User: The target is a DUF3168 domain-containing protein from Gammaproteobacteria: MSYEAQLHALLAPLLQGRLYPDVPPEPVIYPCAVYQQMGGQSVWFNEGSTPEQKHARVQLTVWADSRAQANTLIREIEDQVCAGLPTAESFGAAIAVHEPLLHKYGARLDFGLWYVDP
The starting antibody Fv is: VH: QVQLVQSGAEVKKPGSSVKVSCKASGGSFSKRANIISWVRQAPGQGLEWMGGIVMNLGIENYAQKFQGRVTITADESTSTAYMELSSLRSEDTAVYYCARGKRARRLAVWGQGTTVTVSS VL: DIQMTQSPSSVSTSVGDRVTITCRASQDIYNKLAWYQQKPGKAPKLLIYDADKLQSGVPSRFSGSGSGTDFTLTISTLQPEDFATYYCQQNFGLEVTFGGGTKVDIK

Computed backbone of the complex, before any changes:
């Protein structure tokens, strides 16, 4: 299962399905979340031995109408990801971001996710 | 350990509404999201998911079949979720369960069920 | 939505028998499948989650397998308390759906 499919299965209930790669579709409905793979590595095995393991560093940003909502969502997302994906880890503390032109509140966290390519 | 206690059985006329409560009690309650789902079962039939709510965020998700007729709400201060079904019909006669899942709607804890009978 | 087709609809069997119940999804749900047991007049009880993981407190005679679209619940040595109806449930989609159920009755 790809890490994208895993994230969608875990997080859709928190976001009413509004989880997107890179950018949300227009018009944007808040709250929503976006994710972007910032890097990763592959672990290769000898042919015919075990499934290929891959690691992704994924940045996730929630966008919400208030700072409180953004902070609550990113904390719940962290809990769902780390508890729901046994090998997942979060990197650092969530950081606040703000989009000046939109007057929306962002909260951002990076994850390390292990997965097996389909 | 959390227990879910539901409101008592109800008899309703067609066209009316019913509101069922589901109260979490006992054990330590996480301040993080707990998802309460509502599942019904008509006599002799299988299980049917109606929707759910993320308790501390108030975020609702509904099965499309029930969109527009069901309203799921939460009162976090009392650890109580509510499901209201409107425009009742005889085929809405069922046992209505609430169930708690923290992840992937893994329904590990169930209420005792609330029998709703719709008859003229 | 994701349709779950469960078979058989019923089975008559004896204590000590091995029982196998299958569940098929209308699309790939990966490992996002759970199994529930329900006895008459009682709420369902979670047995298996993520296709093959045993819920705490569930006897080891219950096991699950499968991924993608085809899944199996197995009771290795049926006990008297295992006569019940069993349901599969997918939770990959935004909407949760259940299989139609399999009634396990005494022969």
Where do they meet?

Expert: On a mostly helical face. All structures and effects described here come from a structural model and remain unverified predictions. Antibody residues are marked HC (heavy chain) or LC (light chain) and numbered sequentially along each chain; unmarked residues are the target's.

The HC loops cover hydrophobic Pro13, Leu14 and Leu73, polar Glu76, Asp79 and Gln80, and the loop residue Gln16. The LC rests on Met1, Ala5, Ala9 and Ala12. Each variant is compared with the template, the best design so far.

User: What does HC p.Asn56Ser do in CDR-H2?

Expert: It is predicted to be beneficial and enters the template. Both asparagine and serine hydrogen-bond to Glu76, so the contacts show no clear reason for the gain. The shorter side chain may meet that carboxylate more comfortably.

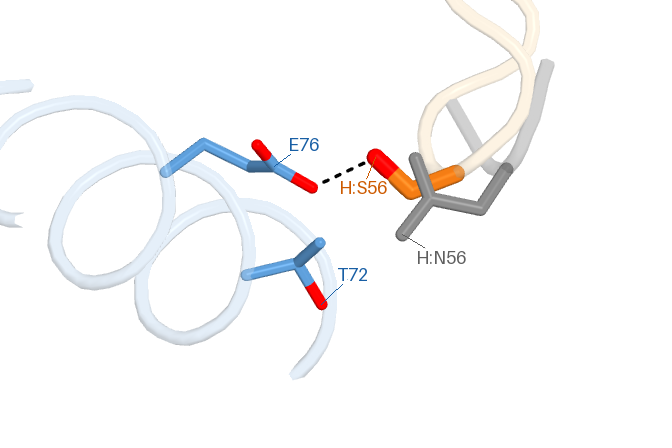
HC p.Asn56Ser beside Thr72 and Glu76, with the old side chain gray, the new one orange and target residues blue. Here and below, any dashes link polar atoms that lie close in one sampled model; only those that persist from model to model count as bonds in the text.

User: And HC p.Asn61Phe/LC p.Tyr30Arg?

Expert: Predicted affinity decreases sharply, so the template stays. In the template, HC Asn61 hydrogen-bonds to the Pro13 backbone, and LC Tyr30 in CDR-L1 lies against Met1 and Ala5. Phenylalanine's side chain cannot form that bond, and arginine brings charge to a nonpolar patch. Either could hurt, but the variant cannot be placed reliably on the target, leaving its contacts unknown.

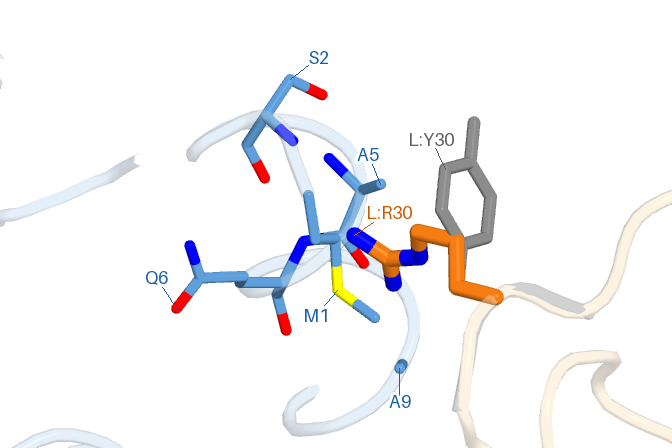
LC p.Tyr30Arg laid onto the template's pose, near Met1, Ala5, Gln6 and Ala9.

User: What about HC p.Arg103His in CDR-H3?

Expert: This is a better predicted binder and becomes the template. Histidine rests on Ala83, just as arginine does. A compact, largely uncharged ring may suit that small nonpolar residue better than a long, charged chain.

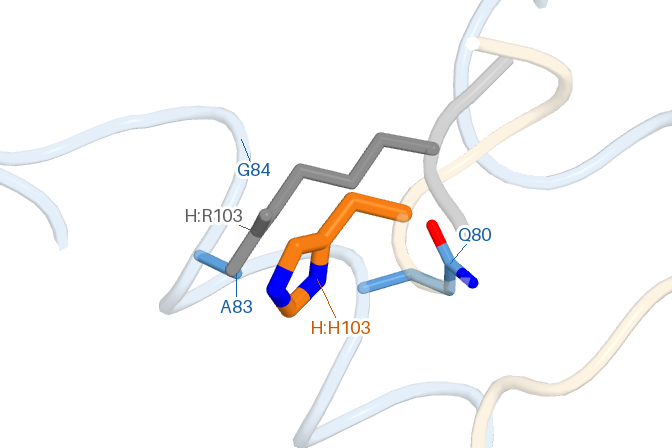
HC p.Arg103His with Gln80, Ala83 and Gly84.

User: How does HC p.Ile59Leu/LC p.Leu94Val fare?

Expert: The pair is predicted to be deleterious and is dropped. HC Ile59 in CDR-H2 nestles against Leu14 and Gln16, whereas leucine, which branches farther from the backbone, meets Pro31 instead. In CDR-L3, the shorter LC Val94 keeps Ala12 but gives up Gln16. Poorer packing around Gln16 may be the cost, though neither change can be singled out.

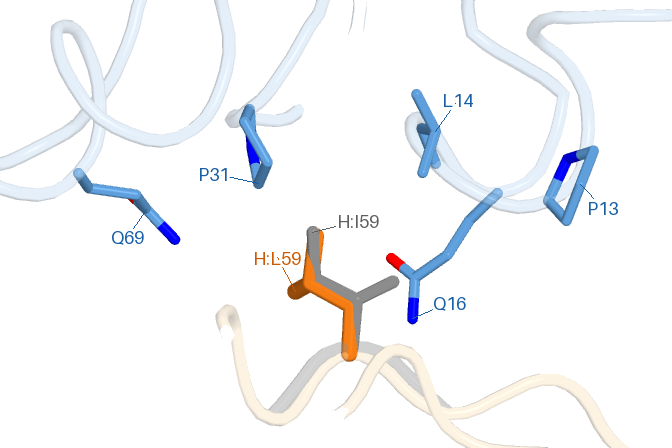
HC p.Ile59Leu among Pro13, Leu14, Gln16 and Pro31.

User: What happens with HC p.Leu57Val/LC p.Asn91Asp?

Expert: Predicted affinity is about the same, and the template stands. HC Val57 keeps leucine's contacts with Thr72 and Leu73 but no longer reaches Glu76. LC Asn91 only grazes Ala9, and aspartate finds no consistent partner. HC His103 gains a backbone hydrogen bond to Gln80, which may offset these small losses.

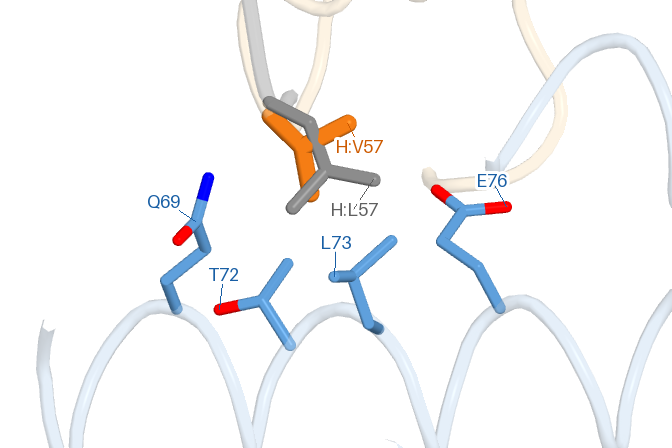
HC p.Leu57Val facing Thr72, Leu73 and Glu76.

User: And HC p.Arg32Lys/p.Glu60Asp?

Expert: It is a poorer predicted binder, so neither change is kept. HC Arg32 in CDR-H1 forms a salt bridge with Asp79 and lies along Glu76 and the similarly charged Arg75. Lysine pairs with Glu76 instead, and the antibody shifts on the target. HC Asp60 retains glutamate's backbone hydrogen bond to Gln16. That makes the lysine the likelier cause, although it is not tested alone.

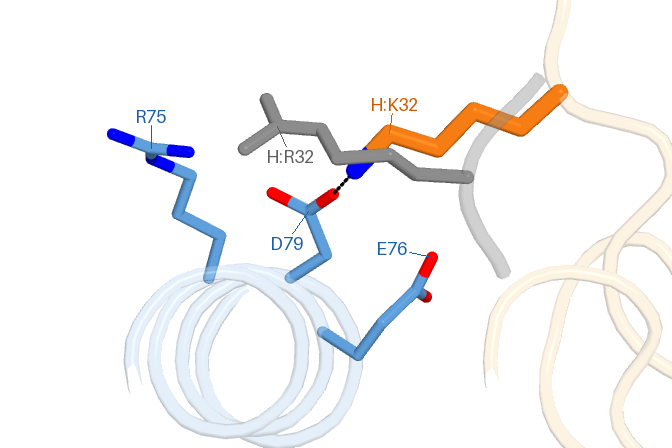
HC p.Arg32Lys with Arg75, Glu76 and Asp79.

User: What of HC p.Leu57Ile/p.Glu60Arg?

Expert: This variant is predicted to be neutral and is not adopted. Like valine, HC Ile57 holds Thr72 and Leu73 while losing Glu76. HC Arg60 still bonds to Gln16 despite the reversed charge, presumably because a backbone hydrogen bond asks little of the side chain.

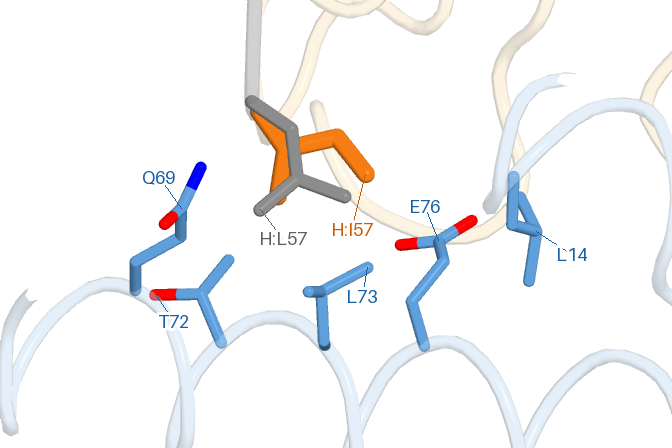
HC p.Leu57Ile near Leu14, Thr72, Leu73 and Glu76.

User: How about HC p.Ala104Pro/LC p.Tyr30Met?

Expert: Predicted affinity decreases, and the template is retained. HC Ala104 in CDR-H3 makes a backbone hydrogen bond to Gln80; proline, which has no amide hydrogen, merely brushes that residue. LC Met30 keeps Met1 and trades Ala5 for Gln6 and Leu85.

Elsewhere, LC Asp28 and LC Phe92 pick up Met1, but packing is lost between HC Arg32 and Arg75, HC His103 and Ala83, and LC Lys32 and Ala9. Either change could drive this rearrangement.

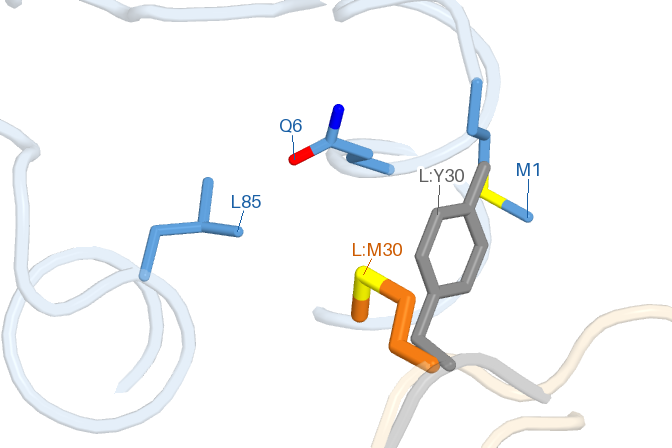
LC p.Tyr30Met near Met1, Gln6 and Leu85, with the template laid onto the variant's pose.

User: And HC p.Ala104Thr/LC p.Tyr30Asn?

Expert: The prediction is neutral, leaving the template as it is. Threonine also loses the bond to Gln80, LC Asn30 touches only Met1, and LC Lys32 leaves Ala9. New contacts may compensate: HC His103 makes a backbone hydrogen bond to Gln80, HC Asn61 settles against Pro13, and LC Asp28 meets Met1.

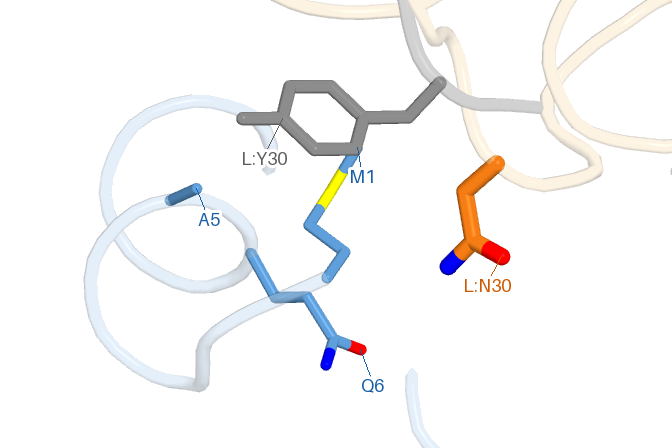
LC p.Tyr30Asn beside Met1, Ala5 and Gln6.

User: What does HC p.Ile35Met/LC p.Tyr30Ile do?

Expert: Predicted affinity increases, and both changes join the template. HC Ile35 in CDR-H1 hardly reaches Pro13, whereas the longer, flexible methionine fits against Pro13, Leu14 and Gln80. LC Ile30 preserves tyrosine's contacts with Met1 and Ala5 and adds Gln6. Fuller packing plausibly explains the gain, but each change's share is unknown.

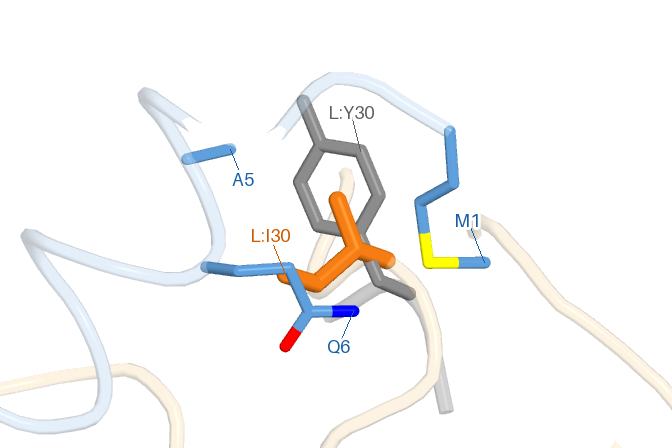
LC p.Tyr30Ile with Met1, Ala5 and Gln6.

User: What about HC p.Ile59Gly?

Expert: It is predicted to be strongly deleterious and is discarded. With no side chain, HC Gly59 loses Leu14 and only skims Gln16. Farther away, HC Ser56 loses its bond to Glu76, and HC Arg32 moves away from Arg75.

LC Lys32 exchanges Ala9 for a hydrogen bond to the Gly84 backbone, and LC Asp28 and LC Phe92 gain Met1, without making up the loss. The isoleucine thus appears to help seat the whole antibody.

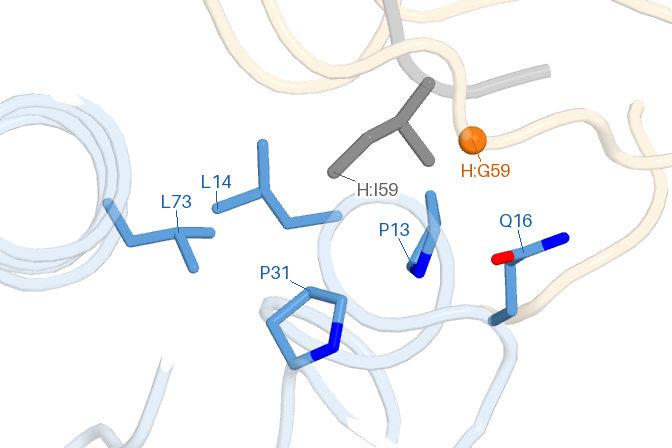
HC p.Ile59Gly among Pro13, Leu14, Gln16 and Pro31.

User: And LC p.Leu94Ile?

Expert: Predicted affinity holds roughly steady, so leucine stays. Both isomers cover Ala12 and Gln16, and isoleucine's added contact with Gly17 brings no evident advantage.

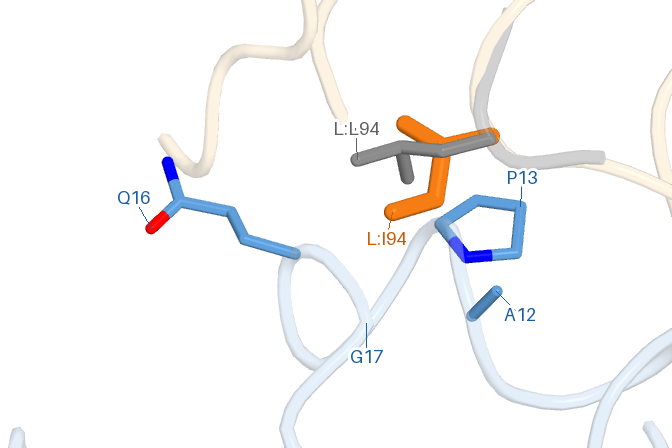
LC p.Leu94Ile near Ala12, Gln16 and Gly17.

User: How does HC p.Ile59Leu/p.Arg106Tyr compare?

Expert: It is a much poorer predicted binder and is set aside. HC Leu59 keeps Gln16 this time but again swaps Leu14 for Pro31. HC Arg106 in CDR-H3 lightly touches Ala83 and Gly84, while tyrosine makes no lasting contact. HC Lys102 also loses its backbone bond to Gln80, and HC Arg32 draws away from Arg75. The tyrosine may contribute, but loss of Leu14 packing is common to every variant replacing HC Ile59.

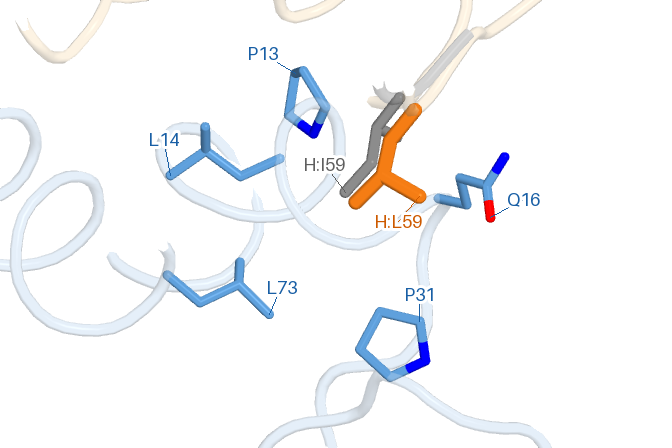
HC p.Ile59Leu with Leu14, Gln16, Pro31 and Leu73.

User: What happens with LC p.Ile30Leu?

Expert: The change is predicted to be neutral, and isoleucine remains. Leucine meets the same Met1, Ala5 and Gln6, suggesting that this patch accepts either branching pattern.

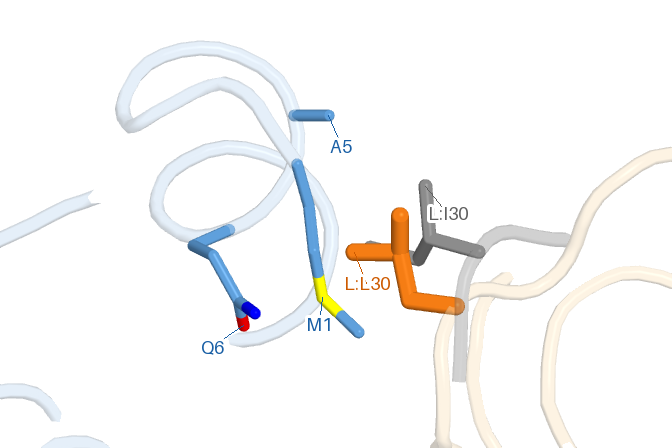
LC p.Ile30Leu against Met1, Ala5 and Gln6.

User: Which design is best overall?

Expert: The one carrying HC p.Ile35Met/p.Asn56Ser/p.Arg103His and LC p.Tyr30Ile. It is a far better predicted binder than the start, with moderate confidence in its modelled interface.
Its sequence is: VH: QVQLVQSGAEVKKPGSSVKVSCKASGGSFSKRANMISWVRQAPGQGLEWMGGIVMSLGIENYAQKFQGRVTITADESTSTAYMELSSLRSEDTAVYYCARGKHARRLAVWGQGTTVTVSS VL: DIQMTQSPSSVSTSVGDRVTITCRASQDIINKLAWYQQKPGKAPKLLIYDADKLQSGVPSRFSGSGSGTDFTLTISTLQPEDFATYYCQQNFGLEVTFGGGTKVDIK

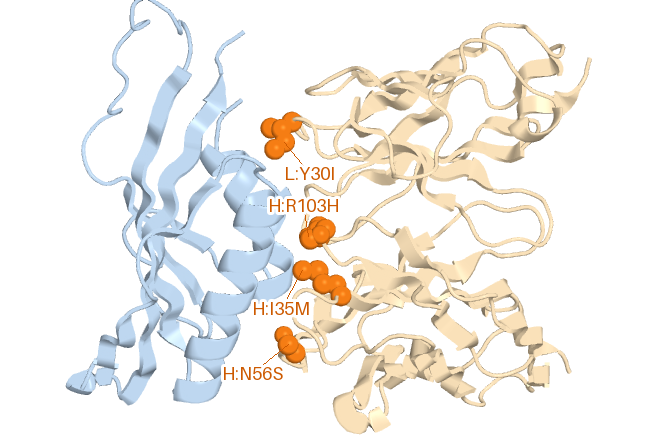
The final complex, with the target pale blue, the antibody pale orange and side chains that differ from the start as orange spheres.

User: What does this target want from a binder?

Expert: The predictions favor hydrophobic cover over Pro13 and Leu14, most clearly from HC Ile59, alongside HC Val54 and HC Met35. On the polar stretch, they favor a small hydrogen-bonding side chain at HC 56 for Glu76 and probably arginine at HC 32 for Asp79. CDR-H3 supplies backbone bonds to Gln80, with histidine preferred to arginine at HC 103 against Ala83. Isoleucine and leucine both suit LC 30 and LC 94, and paired changes suggest that HC 57 accepts several branched aliphatic residues and HC 60 either charge.

They disfavor glycine at HC 59 and probably leucine there too. HC Lys32, HC Phe61, HC Pro104, HC Tyr106, LC Arg30 and LC Met30 also warrant caution, although each appears only alongside another change.